Client: The target is small ribosomal subunit protein bS6 from Desulforudis audaxviator.

Target sequence: MRQYEVMYILKPDLEDEESTQLIEKFSKIITDRDGEITELNRWGKRRLAYEIKDYREGHYVVMKCRAEHAAAQELDRVFRITDGLLRHMIIRED

Starting minibinder: SREERLEDAGMAFEFYVEEFLESGSVDERVVARIRHYYRELVDEPKFRDFVERSYREFERALAAR

Here is the predicted structure of the unmutated complex.
Amino acid sequence: MRQYEVMYILKPDLEDEESTQLIEKFSKIITDRDGEITELNRWGKRRLAYEIKDYREGHYVVMKCRAEHAAAQELDRVFRITDGLLRHMIIRED
Amino acid sequence: SREERLEDAGMAFEFYVEEFLESGSVDERVVARIRHYYRELVDEPKFRDFVERSYREFERALAAR
Repeated sequence: MRQYEVMYILKPDLEDEESTQLIEKFSKIITDRDGEITELNRWGKRRLAYEIKDYREGHYVVMKCRAEHAAAQELDRVFRITDGLLRHMIIRED
Repeated sequence: SREERLEDAGMAFEFYVEEFLESGSVDERVVARIRHYYRELVDEPKFRDFVERSYREFERALAAR
């Protein structure tokens, strides 16, 4: 088990329910693989430091978790194919 | 690519500044990460105005603690 900090930006025009469903989907990838979500923060809609895919705002989410490397790899794979996502970053803390 | 790395750094910088401002305390790891990403981004024209503004806010908050 490793400590990960997962940061991602959702499209700002998603319905609140859609955003919630995506956040739950990503969390489930970790918990289905014997991981633990230690912190989940929805920072809300914010201006981006730079324009991403013609968006100037995004919905920022931080998820801190303990997970096996394989779970983090699967989360990364799912992030890359998810349409509602502008950008993501997975950082190993330990 | 270099551009992707800088965009990642910008994302991380903003997240750590916000974490610091919301925490109300001083976590030296968070402070060090903010300063690290600041140094990486401040000389890049695309990011400079954003980074300078957020960094000044961070510094004011740090000094007040």

Consultant: Every structure and binding outcome here is predicted from a model of the interface, not measured.

Client: What does the binder substitution R29->N do? R29 sits on helix 2 and only grazes the target's E93.

Consultant: The mutant comes out about level in the prediction, so the starting design remains the parent sequence. Its placement on the target is too uncertain to describe contacts for N29, but the arginine probably contributes little here.

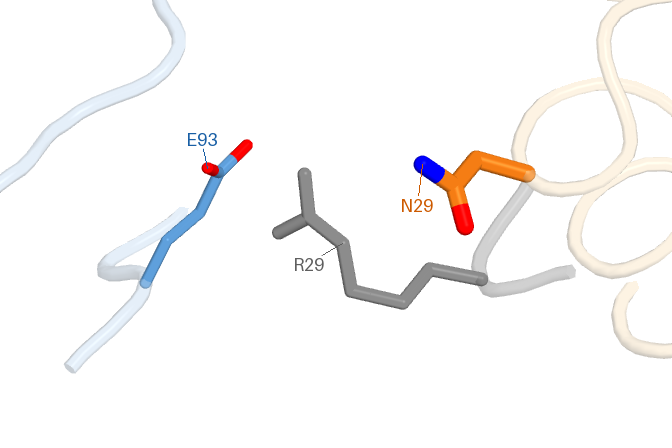
R29->N beside target E93, with the old side chain in gray, the new one in orange and target residues in blue. The close-ups each come from a single predicted structure, whose polar contacts are dashed; some don't hold up in repeat predictions, and the text doesn't count them.

Client: And D8->W, on helix 1? The aspartate forms a salt bridge with target R87 and rests against target M89.

Consultant: It comes out behind in the prediction and is dropped. No reliable bound arrangement emerges. Tryptophan cannot make the salt bridge, and its bulk may be hard to accommodate.

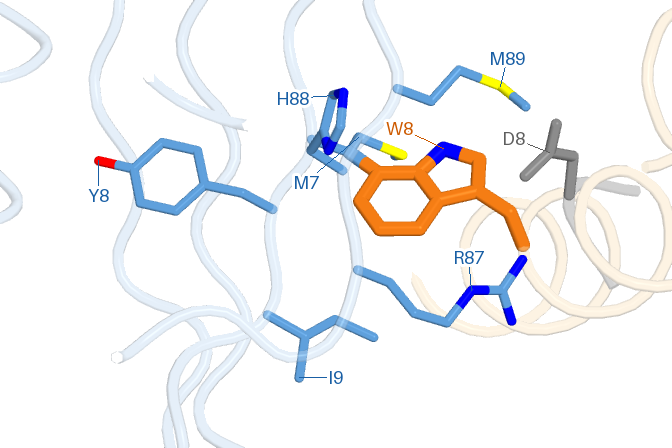
D8->W with target M7, I9, R87, H88 and M89.

Client: What about F15->Y? This helix 1 ring lies against the target's M7, W43, Y60, V61 and V62.

Consultant: This mutant comes out ahead in the prediction and becomes the parent sequence. The ring still meets target M7, W43 and V62, while the added hydroxyl hydrogen-bonds to target E5 and K64. Tyrosine seems to suit a spot where the greasy face of the target's strands meets a charged rim.

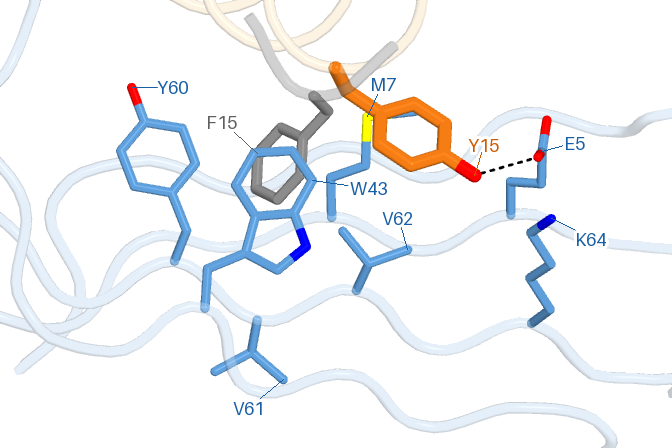
F15->Y among target E5, M7, W43, V62 and K64.

Client: How does E22->R/E28->L/E44->V fare? These glutamates, on helix 1, helix 2 and a loop respectively, have no lasting contact with the target.

Consultant: In the prediction it comes out ahead, and all three substitutions carry forward. R22 forms a salt bridge with target E39, though it also approaches the positive target K64. L28 and V44 make no persistent contact. The new bridge may help, as may shedding negative charge, but their shares cannot be separated.

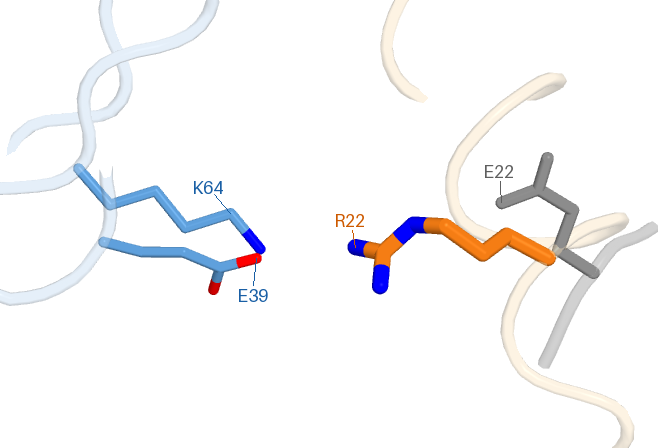
E22->R with target E39 and K64.

Client: Take E19->M/Y55->F. On helix 1, E19 pairs with target K64, while Y55 on helix 3 has no regular target partner.

Consultant: The pair comes out ahead in the prediction and joins the parent sequence. M19 lies against target W43 and K64, and binder R22 now reaches that tryptophan too. Nonpolar packing may be worth more here than an exposed salt bridge, although F55 could also contribute.

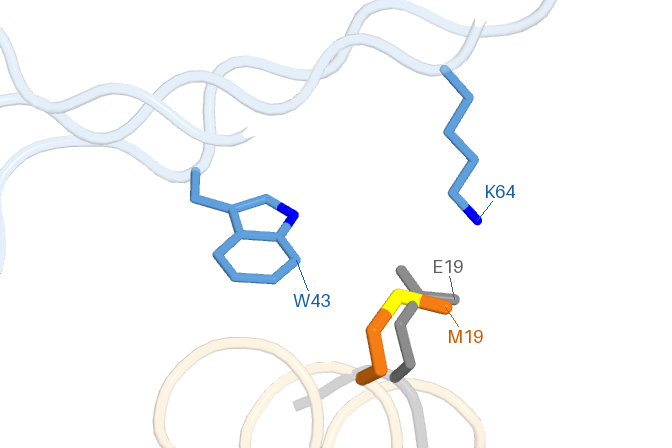
E19->M beside target W43 and K64.

Client: What happens with E7->W/M19->E? E7, on helix 1, leans on target R87, and M19 has those contacts with target W43 and K64.

Consultant: That comes out behind the parent sequence in the prediction. W7 touches target Y50, I52 and R87 and hydrogen-bonds to the tyrosine. E19 regains its bridge to target K64 but leaves W43. Losing the methionine's packing may outweigh the added contacts, or W7 may carry its own cost.

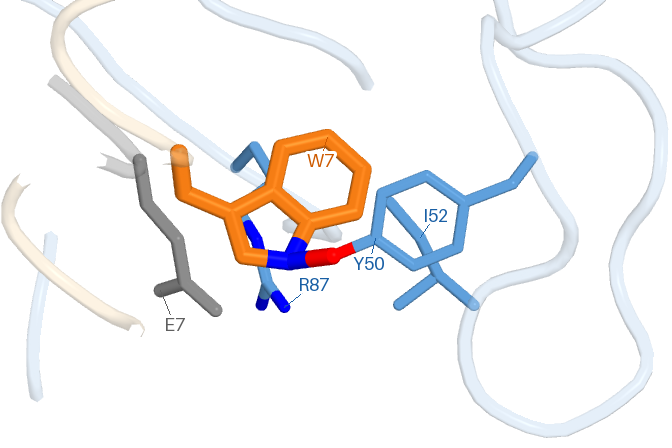
E7->W among target Y50, I52 and R87.

Client: And D8->R/M19->K/A32->S? D8 now only brushes target R87 and H88, M19 covers target W43 and K64, and A32 on helix 2 has no settled contact.

Consultant: The prediction has this mutant coming out behind, so it is set aside. K19 forms a salt bridge with target E5 but sits near target K64, and R8 lies near target R80. Repulsion between these positive groups is a plausible cost, alongside the lost methionine packing.

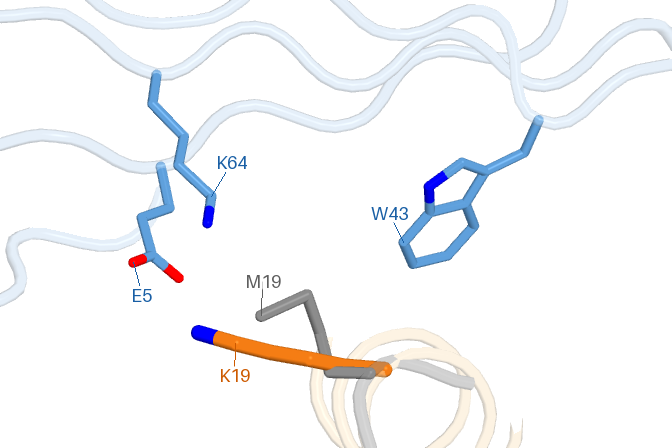
M19->K with target E5, W43 and K64.

Client: Suppose it is D8->R/M19->K/D43->N, replacing the same two helix 1 residues plus a loop aspartate with no stable target contact.

Consultant: It comes out roughly even in the prediction, and the parent sequence stays. K19 has the same neighbours as before. R8 is still near target R80, but now also bridges to target D76 and hydrogen-bonds to target H88, which may offset the penalties. The contacts do not explain why it settles differently.

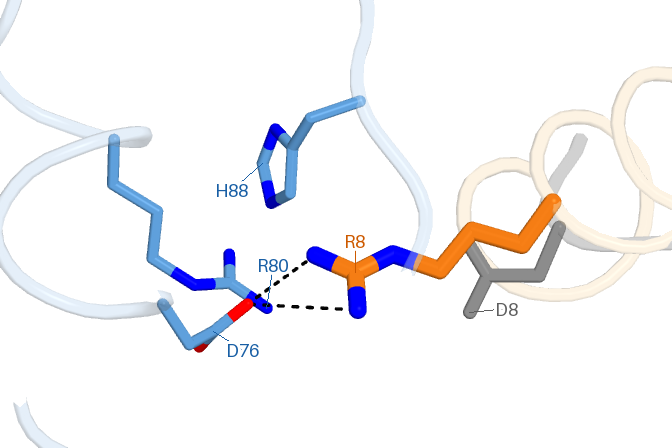
D8->R with target D76, R80 and H88.

Client: What about E18->W/R33->H? E18, on helix 1, touches target W43 and forms a salt bridge with target R46. R33, on helix 2, pairs with target E93.

Consultant: This one comes out far behind in the prediction. Both salt bridges go, with H33 only skimming target E93. W18 contacts target N41, W43 and V62, while binder Y15, M19 and R22 all lose their hold on W43. The large ring may displace its neighbours, though either substitution could account for much of the loss.

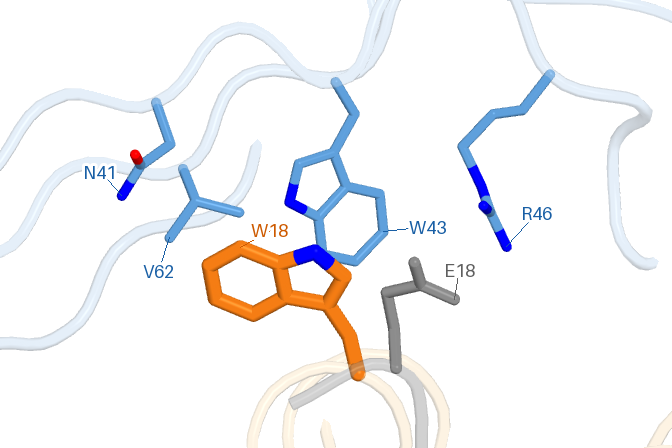
E18->W among target N41, W43, R46 and V62.

Client: How about M11->A alone? This helix 1 methionine nestles among the target's M7, I9, R87, H88 and M89.

Consultant: Alanine comes out far behind in the prediction. Of those partners, it keeps only target M89. As a lone substitution, it ties the loss to position 11, where a long, flexible nonpolar side chain probably fills space that a methyl group leaves empty.

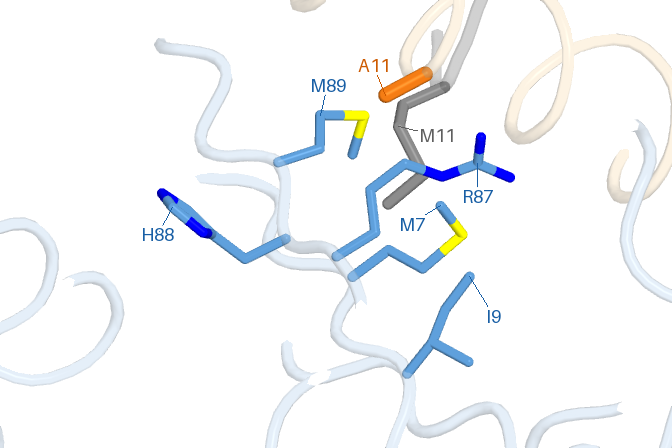
M11->A among target M7, I9, R87, H88 and M89.

Client: What does M19->K/D43->N give? Again, M19 lies against target W43 and K64, and binder D43 has no firm partner.

Consultant: It comes out slightly behind in the prediction and is not kept. K19 again pairs with target E5 close to target K64, apparently not quite replacing the methionine's packing. Since the same mutant with D8->R comes out even, that arginine seems tolerated, perhaps mildly helpful, in this setting.

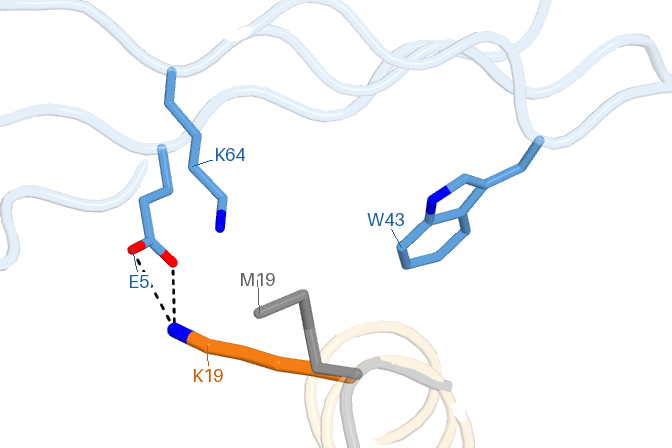
M19->K beside target E5, W43 and K64.

Client: And D8->N/M19->E? That alters the light touch on target R87 and H88, along with the packing against target W43 and K64.

Consultant: Against the parent sequence, it comes out behind in the prediction. N8 scarcely reaches target H88. E19 restores the bridge to target K64, but neither it nor binder R22 now rests on target W43. This again suggests that covering the tryptophan matters, although position 19 is not changed alone.

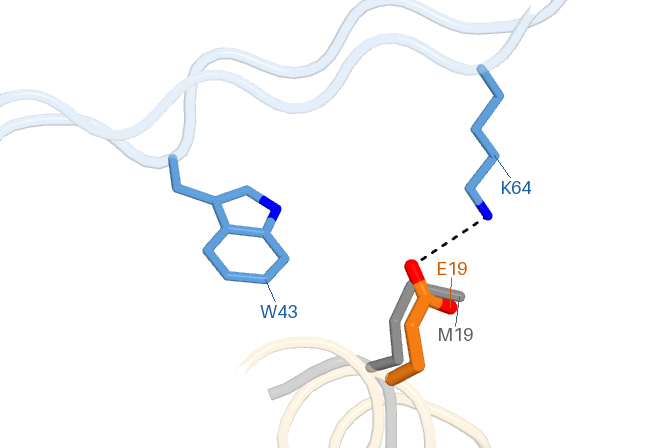
M19->E beside target W43 and K64.

Client: Consider R22->K/G24->P/R39->G. R22 lies against target W43, near target R46. Neither G24, in a loop, nor R39, on helix 2, keeps a target contact.

Consultant: The mutant comes out far behind in the prediction, with no dependable placement from which to read contacts. Proline restricts a loop's backbone and glycine tends to weaken a helix, so the binder's fold may suffer. Losing R22 could matter as well.

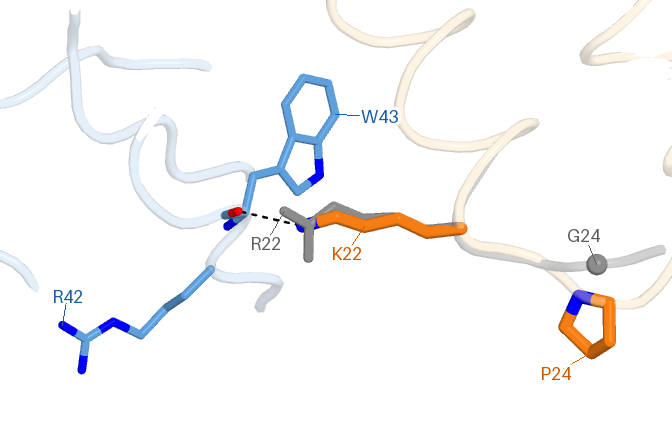
R22->K and G24->P near target R42 and W43, with the old binder laid onto the new pose.

Client: What of E4->D/Y15->F/K46->F? On helix 1, E4 bridges to target R80, while Y15 hydrogen-bonds to target E5 and touches target M7, W43, V62 and M89. K46, on helix 3, rests on target Y50.

Consultant: In the prediction, it comes out far behind. The shorter D4 loses the bridge and only grazes target R87, and F46 finds no steady partner. F15 still packs against the target's strands but cannot hydrogen-bond to E5. That fits the earlier preference for tyrosine, though all three losses may contribute.

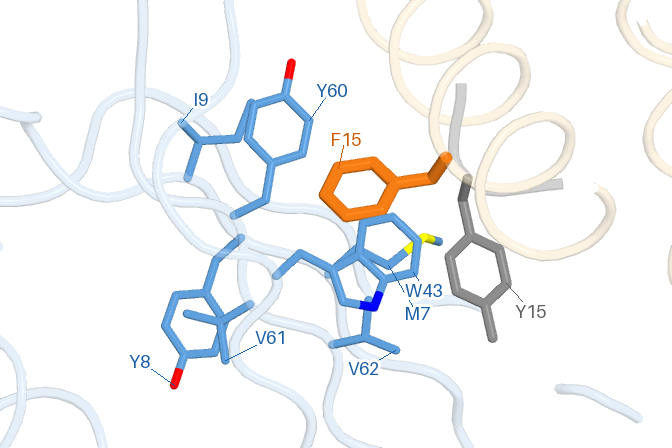
Y15->F among target M7, I9, W43, Y60 and V62.

Client: How does D8->N/R22->E/E40->R do? D8 lightly touches target R87 and H88, R22 leans on target W43, and E40 on helix 2 has no consistent contact.

Consultant: It too comes out far behind in the prediction. The bound arrangement is uncertain, so contacts offer no explanation. Both mutants that replace R22 fare poorly, hinting that this arginine is useful, but each carries other substitutions.

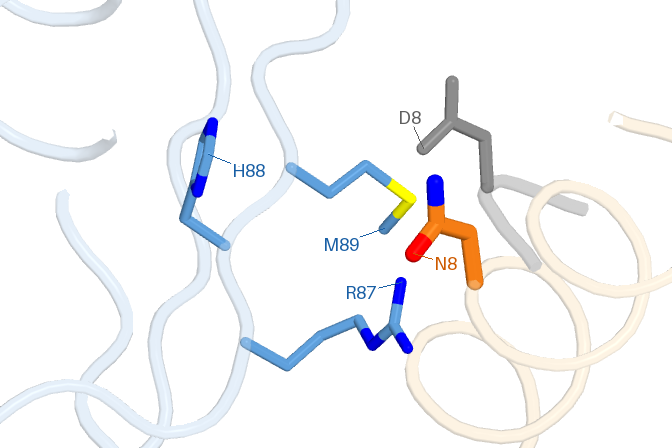
D8->N with target R87, H88 and M89.

Client: And M11->T/E14->V/K46->I? M11 occupies the patch around target M7, I9 and M89, E14 on helix 1 hydrogen-bonds to target Y60, and K46 touches target Y50.

Consultant: This combination comes out far behind in the prediction. T11 hydrogen-bonds to target R87 but gives up the methionine's packing. V14 meets target A49 and Y60 without the hydrogen bond, and I46 still touches target Y50. Given the alanine result, shortening position 11 is a likely cause, and these beta-branched residues may also suit helices less well.

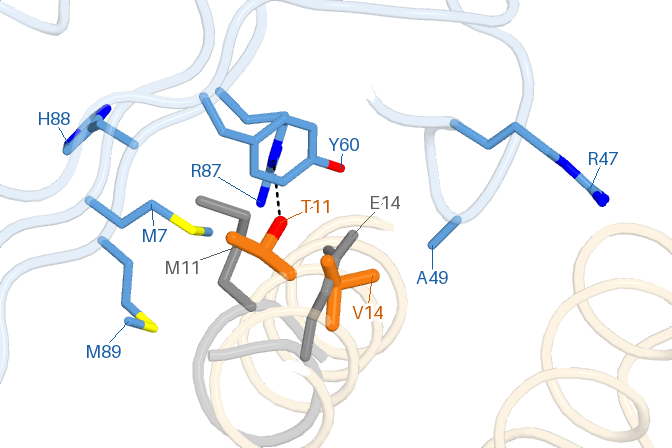
M11->T and E14->V with target M7, A49, Y60, R87 and M89.

Client: Which design is best overall?

Consultant: The parent sequence carrying F15->Y/E19->M/E22->R/E28->L/E44->V/Y55->F. It comes out far ahead of the starting design in the prediction, with moderate confidence in its modelled interface.

Final sequence: SREERLEDAGMAFEYYVEMFLRSGSVDLRVVARIRHYYRELVDVPKFRDFVERSFREFERALAAR

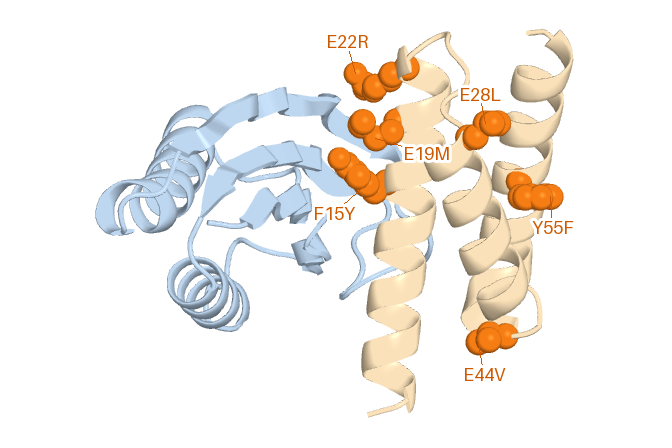
The whole final complex, with the target in pale blue, the binder in pale orange and side chains that differ from the start as orange spheres.

Client: So what does this target want from a binder?

Consultant: The predictions favor helix 1 lying across the target's strands, with nonpolar side chains in the middle and polar ones around them. The clearest evidence, from single substitutions, supports methionine at binder position 11, reaching target M7, I9 and M89, and tyrosine at 15, combining ring packing with a hydrogen bond to target E5.

Combined substitutions suggest, less firmly, surrounding target W43 with binder E18, M19 and R22, with E18 also pairing with target R46. At the edges, the favored design pairs binder E4 with target R80, binder E14 with target Y60 and binder R33 with target E93, while helix 3 rests on the target's A49 and Y50 loop.

Above all, the predictions argue against shortening position 11. They also disfavor tryptophan at 8 and removing the hydroxyl at 15. More tentatively, they count against a bulky ring at 18, a charge at 19, and proline or glycine where either could disturb the fold.